The target was bacterial glycine cleavage system protein H.

Target sequence: MSNIEQYVEIEDCWVGQCGQEFYVGLLPSTIEKIGNVTFVDRIPIGKILSKGAIIGILETSKLGDWPLKSPVNALVLAFNDKLNKNPALCIACDMDENWIVKCRVQGISVISDLGEARTR

Starting nanobody, numbered sequentially along the chain: QVQLQESGGGLVQPGGSLRLSCAASGRIGSDDTMSWFRQAPGKEREFVATANWDGSRIFYADSVQGRFTVSRDNAKNTVYLQMNSLKPEDTAVYYCAILIDGRGGRWAEYWGQGTQVTVSS

Folding the sequences together gives this model.
């Protein structure tokens, strides 16, 4: 169903588009910085995120409890529930598996409005 | 604890209008959010509209943009969804949800039981 083909890099995150919805996950450089992830707290549907505000807290091997900050102004539409059982998925290299939240980005309908689009 | 009661659903012809209400009991802060979702038979629940309580941040699904409007009445602790230009594809059970945004990454979610909207000629 979801098939992310393009993404932008914003701060610690990649932001990818699938249809009218956007996915947010950790960049490889961020993963290098924080190390392994042992816990990702569930982020509720309906949370309104301001750019720079804390999305949630990750328990990480290199930095301890690490606050993940939102790369966008957005509404959370879904949390990746696979992270409940396997938080290490968020540091995997597959964007179809490692995303943390799915969201609607405020005022944005195409990925190129967020920044320079990259191909996966 | 917050309890939610949706009302205002019903049967309406295409092109018609309905206003849904979601009355909340309990304390709701300015940064808390109220959302509308809907679920048609055999389909996944989908986002319709969301606003924070003070109304400064409002989101609509593309399928309803320009036709649906969220508003609120602080005195009644109630959020409304005005649905205009209704289409058969708007037929669904509509759910109200409130997210009480705590501090430090803590939240509480509350959901109503739903109200049926049917758009049929």
């Amino acid at each position: 169903m979801s098939n992310i083909e393009q993404y932008v890099e914003i701060e610690d995150c990649w932001v990818g588009q699938c249809g009218q919805e956007f996915y947010v996950g950790l960049l490889p450089s961020t993963i290098e910085k924080i190390g392994n992830v042992t816990f990702v707290d569930r982020i509720p549907i309906g949370k309104i995120l301001s750019k720079g505000a804390i999305i949630g807290i990750l328990e990480t091997s290199k930095l301890g409890d690490w606050p993940l900050k939102s790369p966008v102004n957005a509404l959370v539409l879904a949390f990746n529930d696979k992270l409940n059982k396997n938080p290490a998925l968020c540091i995997a290299c597959d964007m179809d598996e490692n995303w943390i939240v799915k969201c609607r980005v405020q005022g944005i309908s195409v990925i190129s409005d967020l920044g320079e689009a990259r191909t996966r | 604890q917050v309890q939610l009661q949706e009302s205002g659903g019903g049967l309406v012809q295409p092109g018609g209008s309905l206003r849904l209400s979601c009355a909340a009991s309990g304390r709701i802060g300015s940064d808390d959010t109220m959302s509308w979702f809907r679920q048609a038979p055999g389909k996944e629940r989908e986002f319709v509209a969301t606003a924070n309580w003070d109304g400064s941040r409002i989101f609509y699904a593309d399928s309803v943009q320009g036709r649906f409007t969220v508003s609120r009445d602080n005195a009644k602790n109630t959020v409304y969804l005005q649905m205009n230009s209704l289409k058969p594809e708007d037929t669904a059970v509509y759910y109200c949800a409130i997210l009480i945004d705590g501090r430090g990454g803590r939240w509480a979610e509350y959901w109503g039981q739903g109200t049926q909207v049917t758009v049929s000629s």

All structures and binding effects described here were computed, and none was measured.

Under T33M+G105L, predicted binding was far worse than for the starting design. In CDR1, the binder's Thr33 had hydrogen-bonded to the backbone of target Gly46 and rested against target Ile48, while Gly105 in CDR3 had no lasting contact. The mutant could not be placed reliably on the target, so neither change could be singled out, and both were dropped.

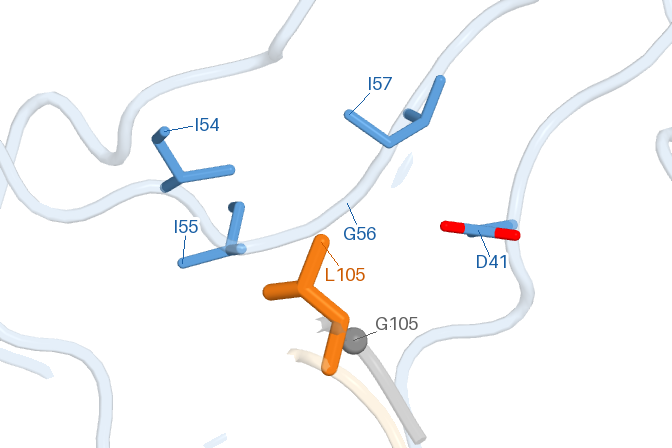
G105L beside target Asp41 and Ile54 to Ile57, with the old side chain in gray, the new one in orange and target residues in blue. Only one of the repeated predictions is pictured each time, with dashes for its possible hydrogen bonds; the description keeps to bonds found in a majority of the models.

Engineered into the starting design, R57L+L99I greatly tightened predicted binding. The binder's Arg57 in CDR2 had touched target Ile48 and hydrogen-bonded to Ser50, Gln106 and the Leu49 backbone. Leucine gave up those bonds and packed against Ile48, Asn73 and Gln106. In CDR3, Ile99 kept leucine's contacts with target Pro44, Gly46 and Lys47, and nearby binder Thr33 gained a hydrogen bond to Lys47. Compact nonpolar packing may have suited these sites, though the credit was shared. This mutant became the incumbent, the design to beat.

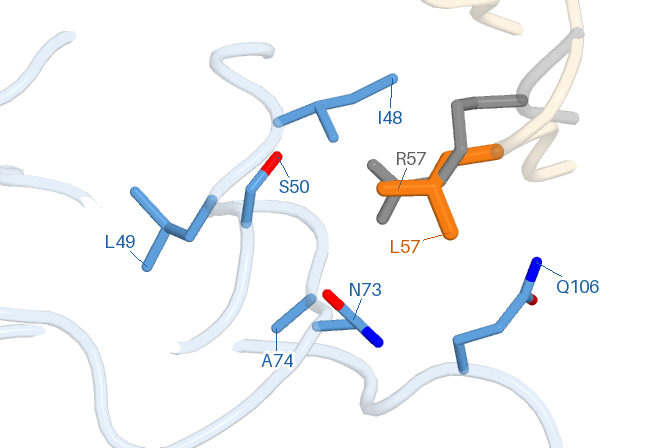
R57L with target Ile48, Leu49, Ser50, Asn73, Ala74 and Gln106.

Against the target, the D31Y+I99L mutant was predicted to perform worse than the incumbent. The binder's Asp31 in CDR1 had only grazed target Lys47, and tyrosine found no stable partner. Leu99 touched the same residues as isoleucine, but binder Thr33 lost its hold on Lys47 and binder Leu57 lost target Asn73. Isoleucine might have positioned its neighbors better, although the tyrosine could equally have been responsible. Neither change was kept.

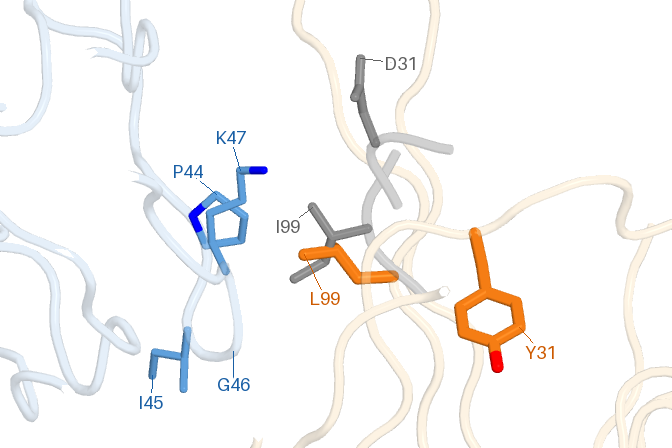
I99L and D31Y with target Pro44, Ile45, Gly46 and Lys47.

The affinity prediction for D31N+L57F was a steep decline from the incumbent. Asn31 made no lasting contact. Phe57 kept leucine's partners and added target Ala74, yet binder Phe59 came off target Ile48 and binder Thr33 came off Lys47. A salt bridge from binder Asp101 to Lys47 did not compensate. The ring may have displaced its neighbors, but its effect was not separated from that of Asn31, and the pair was discarded.

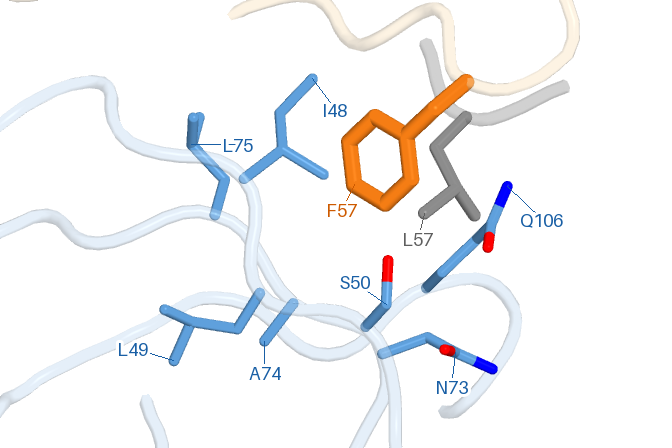
L57F with target Ile48 to Ser50, Asn73 to Leu75 and Gln106.

With D101L, modelled binding was better. The binder's Asp101 in CDR3 had paired with target Lys47 in the starting design but had no steady partner in the incumbent, and neither did leucine. Elsewhere, the backbone of binder Trp107 gained a hydrogen bond to target Asp41, while binder Ile99 left Gly46 and binder Arg106 lost a salt bridge to Asp65. Direct contacts did not explain the gain; removing an unpaired charge may have let the loop settle differently. The mutant became the incumbent.

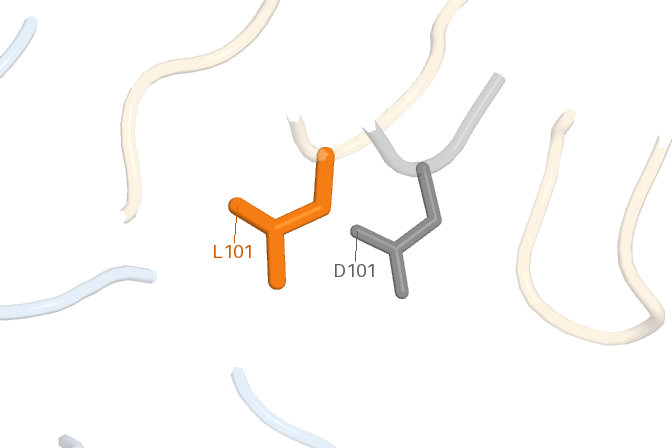
D101L, with no target residue near enough to be drawn.

Introduced into this incumbent, L57A loosened predicted binding. The binder's Leu57 now lay against target Ile48, Ser50, Asn73 and Gln106, whereas alanine reached only Ile48. A methyl group was apparently too short to cover the patch, so leucine stayed.

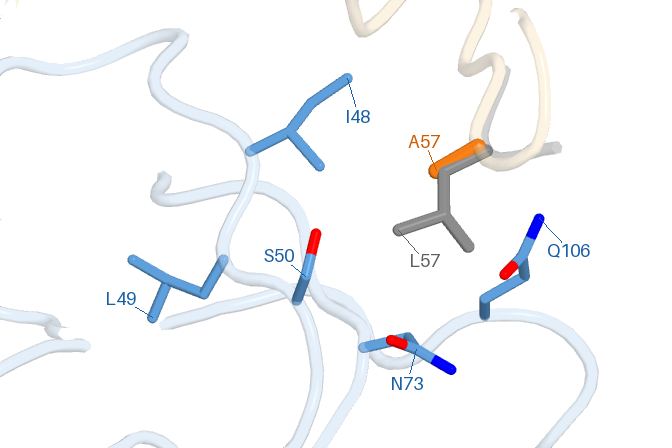
L57A with target Ile48, Leu49, Ser50, Asn73 and Gln106.

The L57Y mutant fared far worse than the incumbent in the predictions. Tyrosine still touched target Ile48, Asn73 and Gln106 and added a hydrogen bond to Asn73, but lost Ser50. Together with the earlier phenylalanine mutant, this suggested that a broad, rigid ring fitted poorly here, even when it brought a new bond. The change was rejected.

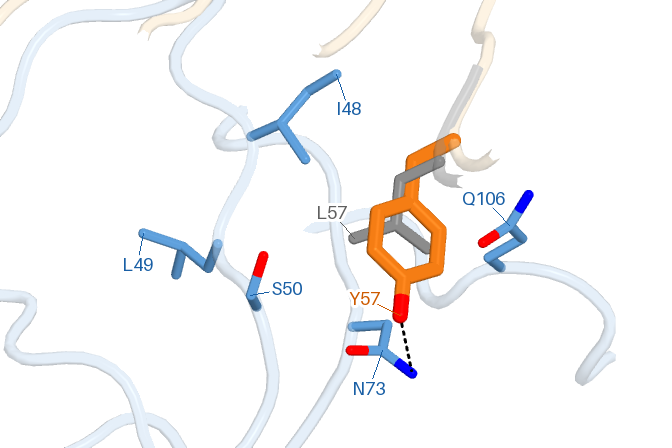
L57Y beside target Ile48 to Ser50, Asn73 and Gln106.

For L57K, computed affinity declined from the incumbent. Lysine lay along target Ile48, Ser50 and Asn73 and hydrogen-bonded to Ser50, but lost Gln106. The bond from binder Trp107 to target Asp41 also disappeared. A charged group is costly to draw out of water, and the new hydrogen bond may not have repaid that cost. Leucine was retained.

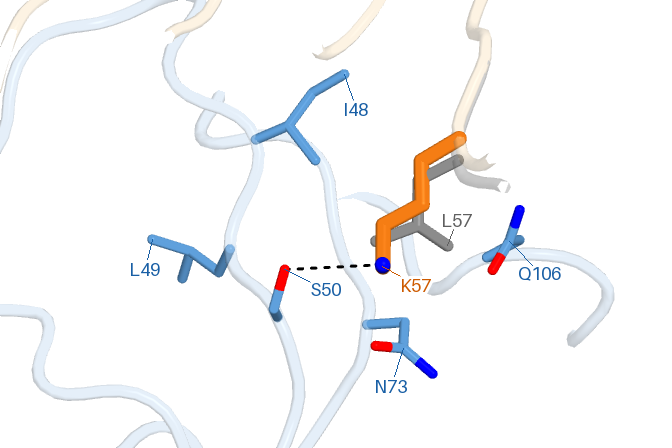
L57K with target residues Ile48, Leu49, Ser50, Asn73 and Gln106.

Under F59W, binding was predicted to be worse. The binder's Phe59 in CDR2 had packed against target Ile48, Ala74, Leu75, Arg104 and Gln106. Tryptophan kept all but Arg104, and the backbone of adjacent binder Tyr60 lost its hydrogen bond to that same arginine. Binder Thr50 gained a bond to the target's Gly46 backbone, which suggested that the larger ring had shifted the fit. Phe59 remained.

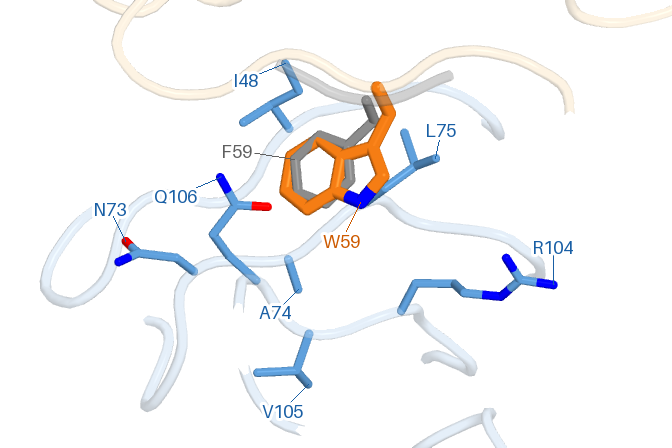
F59W with target Ile48, Asn73 to Leu75 and Arg104 to Gln106.

Built into the incumbent, T50G tightened modelled binding. The binder's Thr50 in CDR2 had pressed against target Ile48, which glycine scarcely reached. The gains came elsewhere: the backbone of binder Ile58 hydrogen-bonded to target Gln106, binder Ile99 returned to Gly46, and binder Leu101 met Ile54. Removing the side chain probably allowed the two surfaces to sit closer. This mutant became the incumbent.

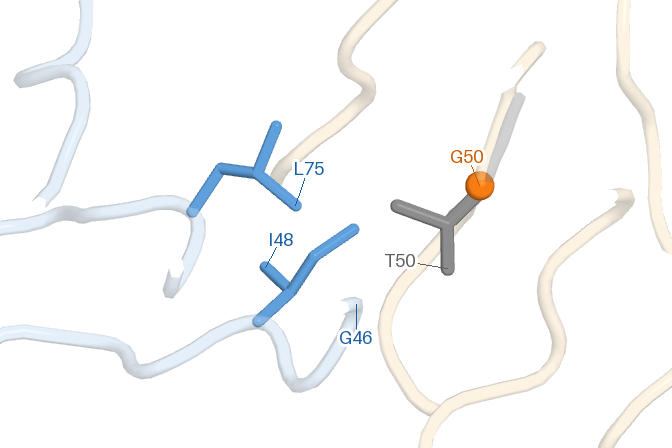
T50G with target Gly46, Ile48 and Leu75.

Against the target, the T33L mutant was expected to perform far worse than the incumbent. The binder's Thr33 had packed against target Lys47 and Ile48, hydrogen-bonding to Lys47 and to the Ile48 backbone. Leucine, larger and without a hydroxyl, kept only the Ile48 packing. The damage spread: binder Ser35 lost its bond to target Gly46, Phe37 slid from target Ile45 to Gly46, and Asn52 left target Ile48. This strand edge seemed to need a small polar partner, and threonine stayed.

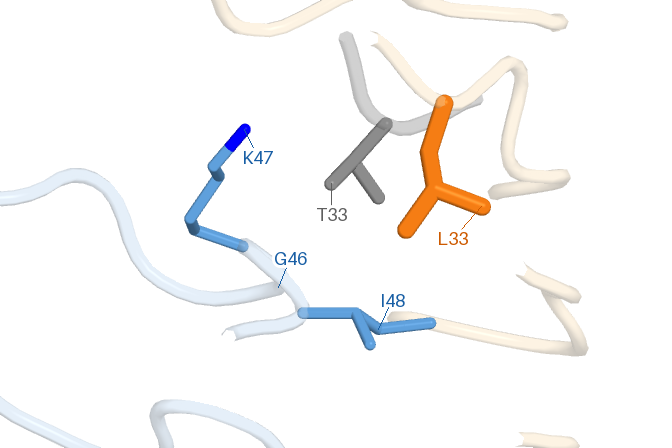
T33L with target Gly46, Lys47 and Ile48.

The affinity forecast for S35Y was a large drop from the incumbent. The binder's Ser35 in CDR1 had hydrogen-bonded to the backbone of target Gly46. Tyrosine reached instead to Lys47 and Ile48, packing and hydrogen-bonding with both. Meanwhile, binder Phe37, Asn52 and Ile58 lost target Ile45, Ile48 and Gln106, respectively. The ring probably wedged the surfaces apart despite its own contacts, and it was not kept.

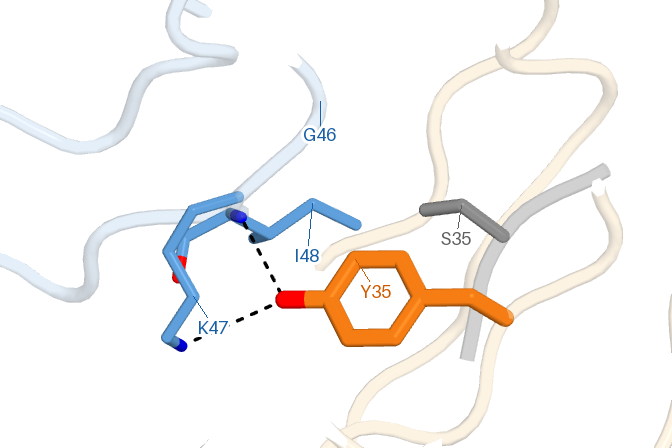
S35Y beside target Gly46, Lys47 and Ile48.

With S35A, predicted binding was essentially unaffected. Alanine lost the hydrogen bond to target Gly46 and made no steady contact in its place. Set beside the tyrosine result, this implied that small size mattered more than the hydroxyl at binder position 35. With nothing gained, the incumbent kept Ser35.

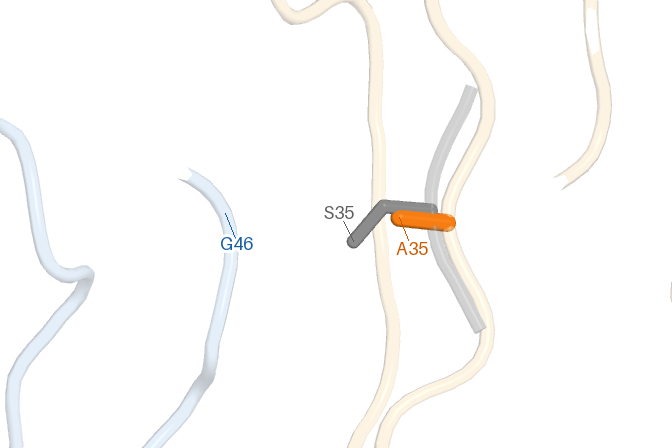
S35A with target Gly46.

Engineered into the incumbent, G50V weakened computed binding. Valine restored the packing against target Ile48 that threonine had once provided, but the backbone bond from binder Ile58 to target Gln106 vanished. Since valine and threonine have similar shapes, bulk rather than polarity was the likely problem. Gly50 was retained.

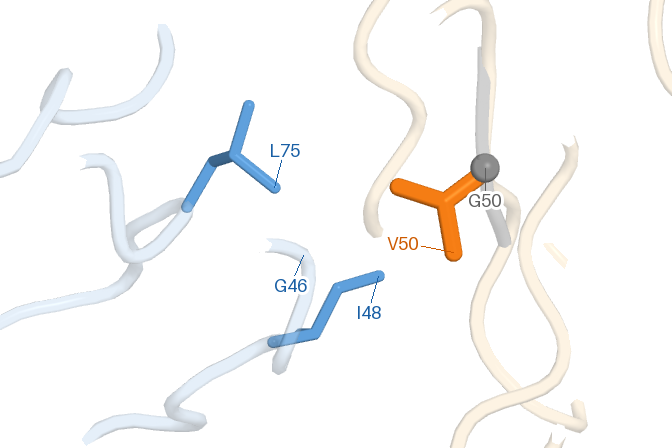
G50V with target Gly46, Ile48 and Leu75.

The G105K mutant performed on par with the incumbent in the predictions. The binder's Gly105 had only brushed target Asp41 and Ile57. Lysine packed against target Ile57 and Asp65 and formed a salt bridge with the latter. Water competes well for exposed charges, which might explain the lack of benefit, and the change was not adopted. That a long side chain was tolerated here also hinted that T33M was the more damaging partner of G105L.

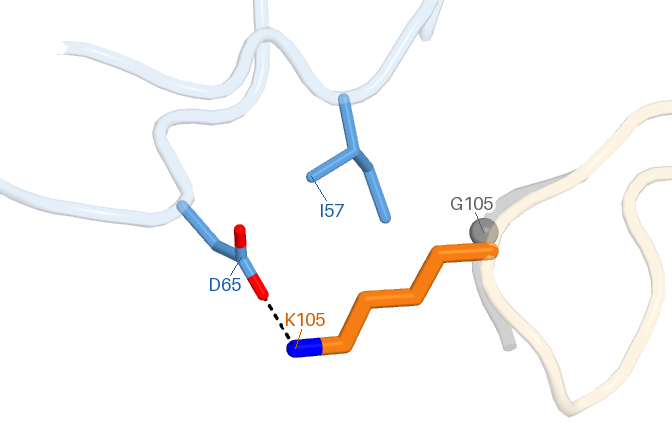
G105K with target Ile57 and Asp65.

For F59N, predicted affinity showed no real departure from the incumbent. Asparagine kept only target Leu75 from phenylalanine's broad footprint, and binder Ile58 lost its bond to target Gln106. The contacts did not explain why so much could be lost at no evident cost. The position appeared to tolerate shrinking better than enlargement to tryptophan. The incumbent kept Phe59.

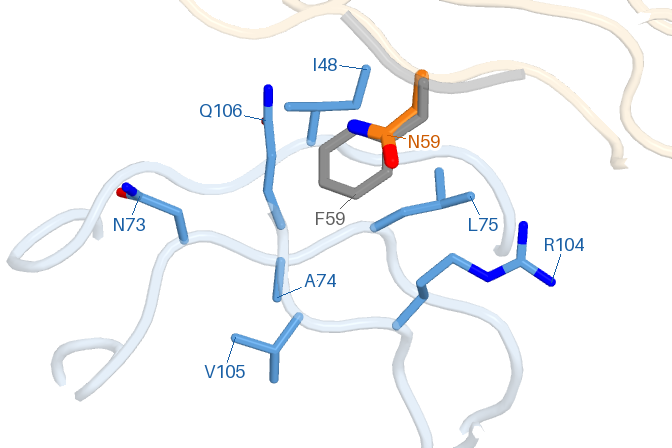
F59N with target Ile48, Asn73, Ala74, Leu75, Arg104, Val105 and Gln106.

Under G50L, modelled binding was far worse. Where the binder's glycine had left room beside target Ile48, leucine yielded no dependable arrangement of the complex, so its contacts could not be read. Crowding was the likely cause, consistent with the milder penalties for threonine and valine. The change was discarded.

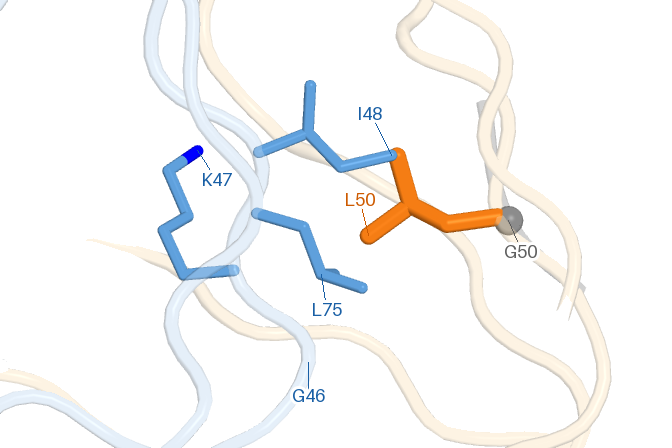
The G50L mutant laid onto the earlier design's pose, with target Gly46, Lys47, Ile48 and Leu75.

The best design overall carried T50G+R57L+L99I+D101L. It was predicted to bind far better than the starting nanobody, with a confidently modelled interface.

Final sequence: QVQLQESGGGLVQPGGSLRLSCAASGRIGSDDTMSWFRQAPGKEREFVAGANWDGSLIFYADSVQGRFTVSRDNAKNTVYLQMNSLKPEDTAVYYCAIIILGRGGRWAEYWGQGTQVTVSS

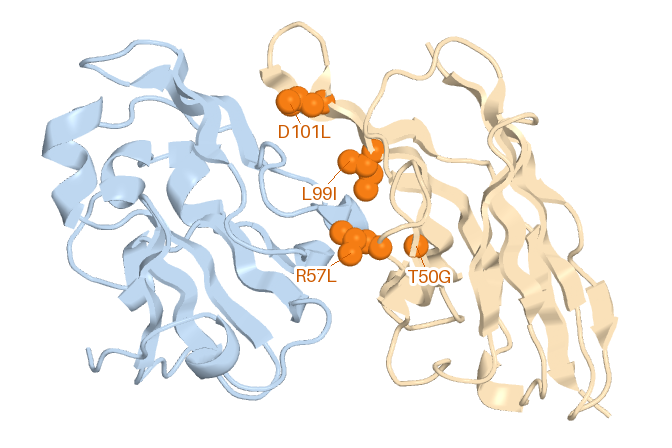
The whole final complex, with the target in pale blue, the binder in pale orange and side chains that differ from the start as orange spheres.

The predictions favored a binder that lay close along the target's Pro44 to Ile48 stretch. That meant a small hydrogen-bonding threonine at binder position 33, a small residue such as serine or alanine at 35, and glycine at 50. Leucine was preferred at binder position 57, where it covered target Ile48, Ser50, Asn73 and Gln106. Binder Phe59 spanned the neighboring patch around target Leu75, although asparagine served about as well.

In CDR3, the favored design had Ile99 against target Pro44, Gly46 and Lys47, a choice never tested alone, and leucine in place of aspartate at 101. Binder Trp107 against target Asp41, Ile43, Pro44, Lys47 and Ile55, the framework's Phe37 and Phe47 against target Ile45 and Leu75, and the salt bridge from binder Asp62 to target Arg104 also carried the modelled interface, but were never varied.

The predictions argued against bulk at binder positions 33, 35 and 50, against a ring, a charge or a very short side chain at 57, and against tryptophan at 59. An added hydrogen bond or salt bridge was no guarantee of better predicted binding, and a side chain that left its neighbors well seated generally did better than one that gained contacts at their expense.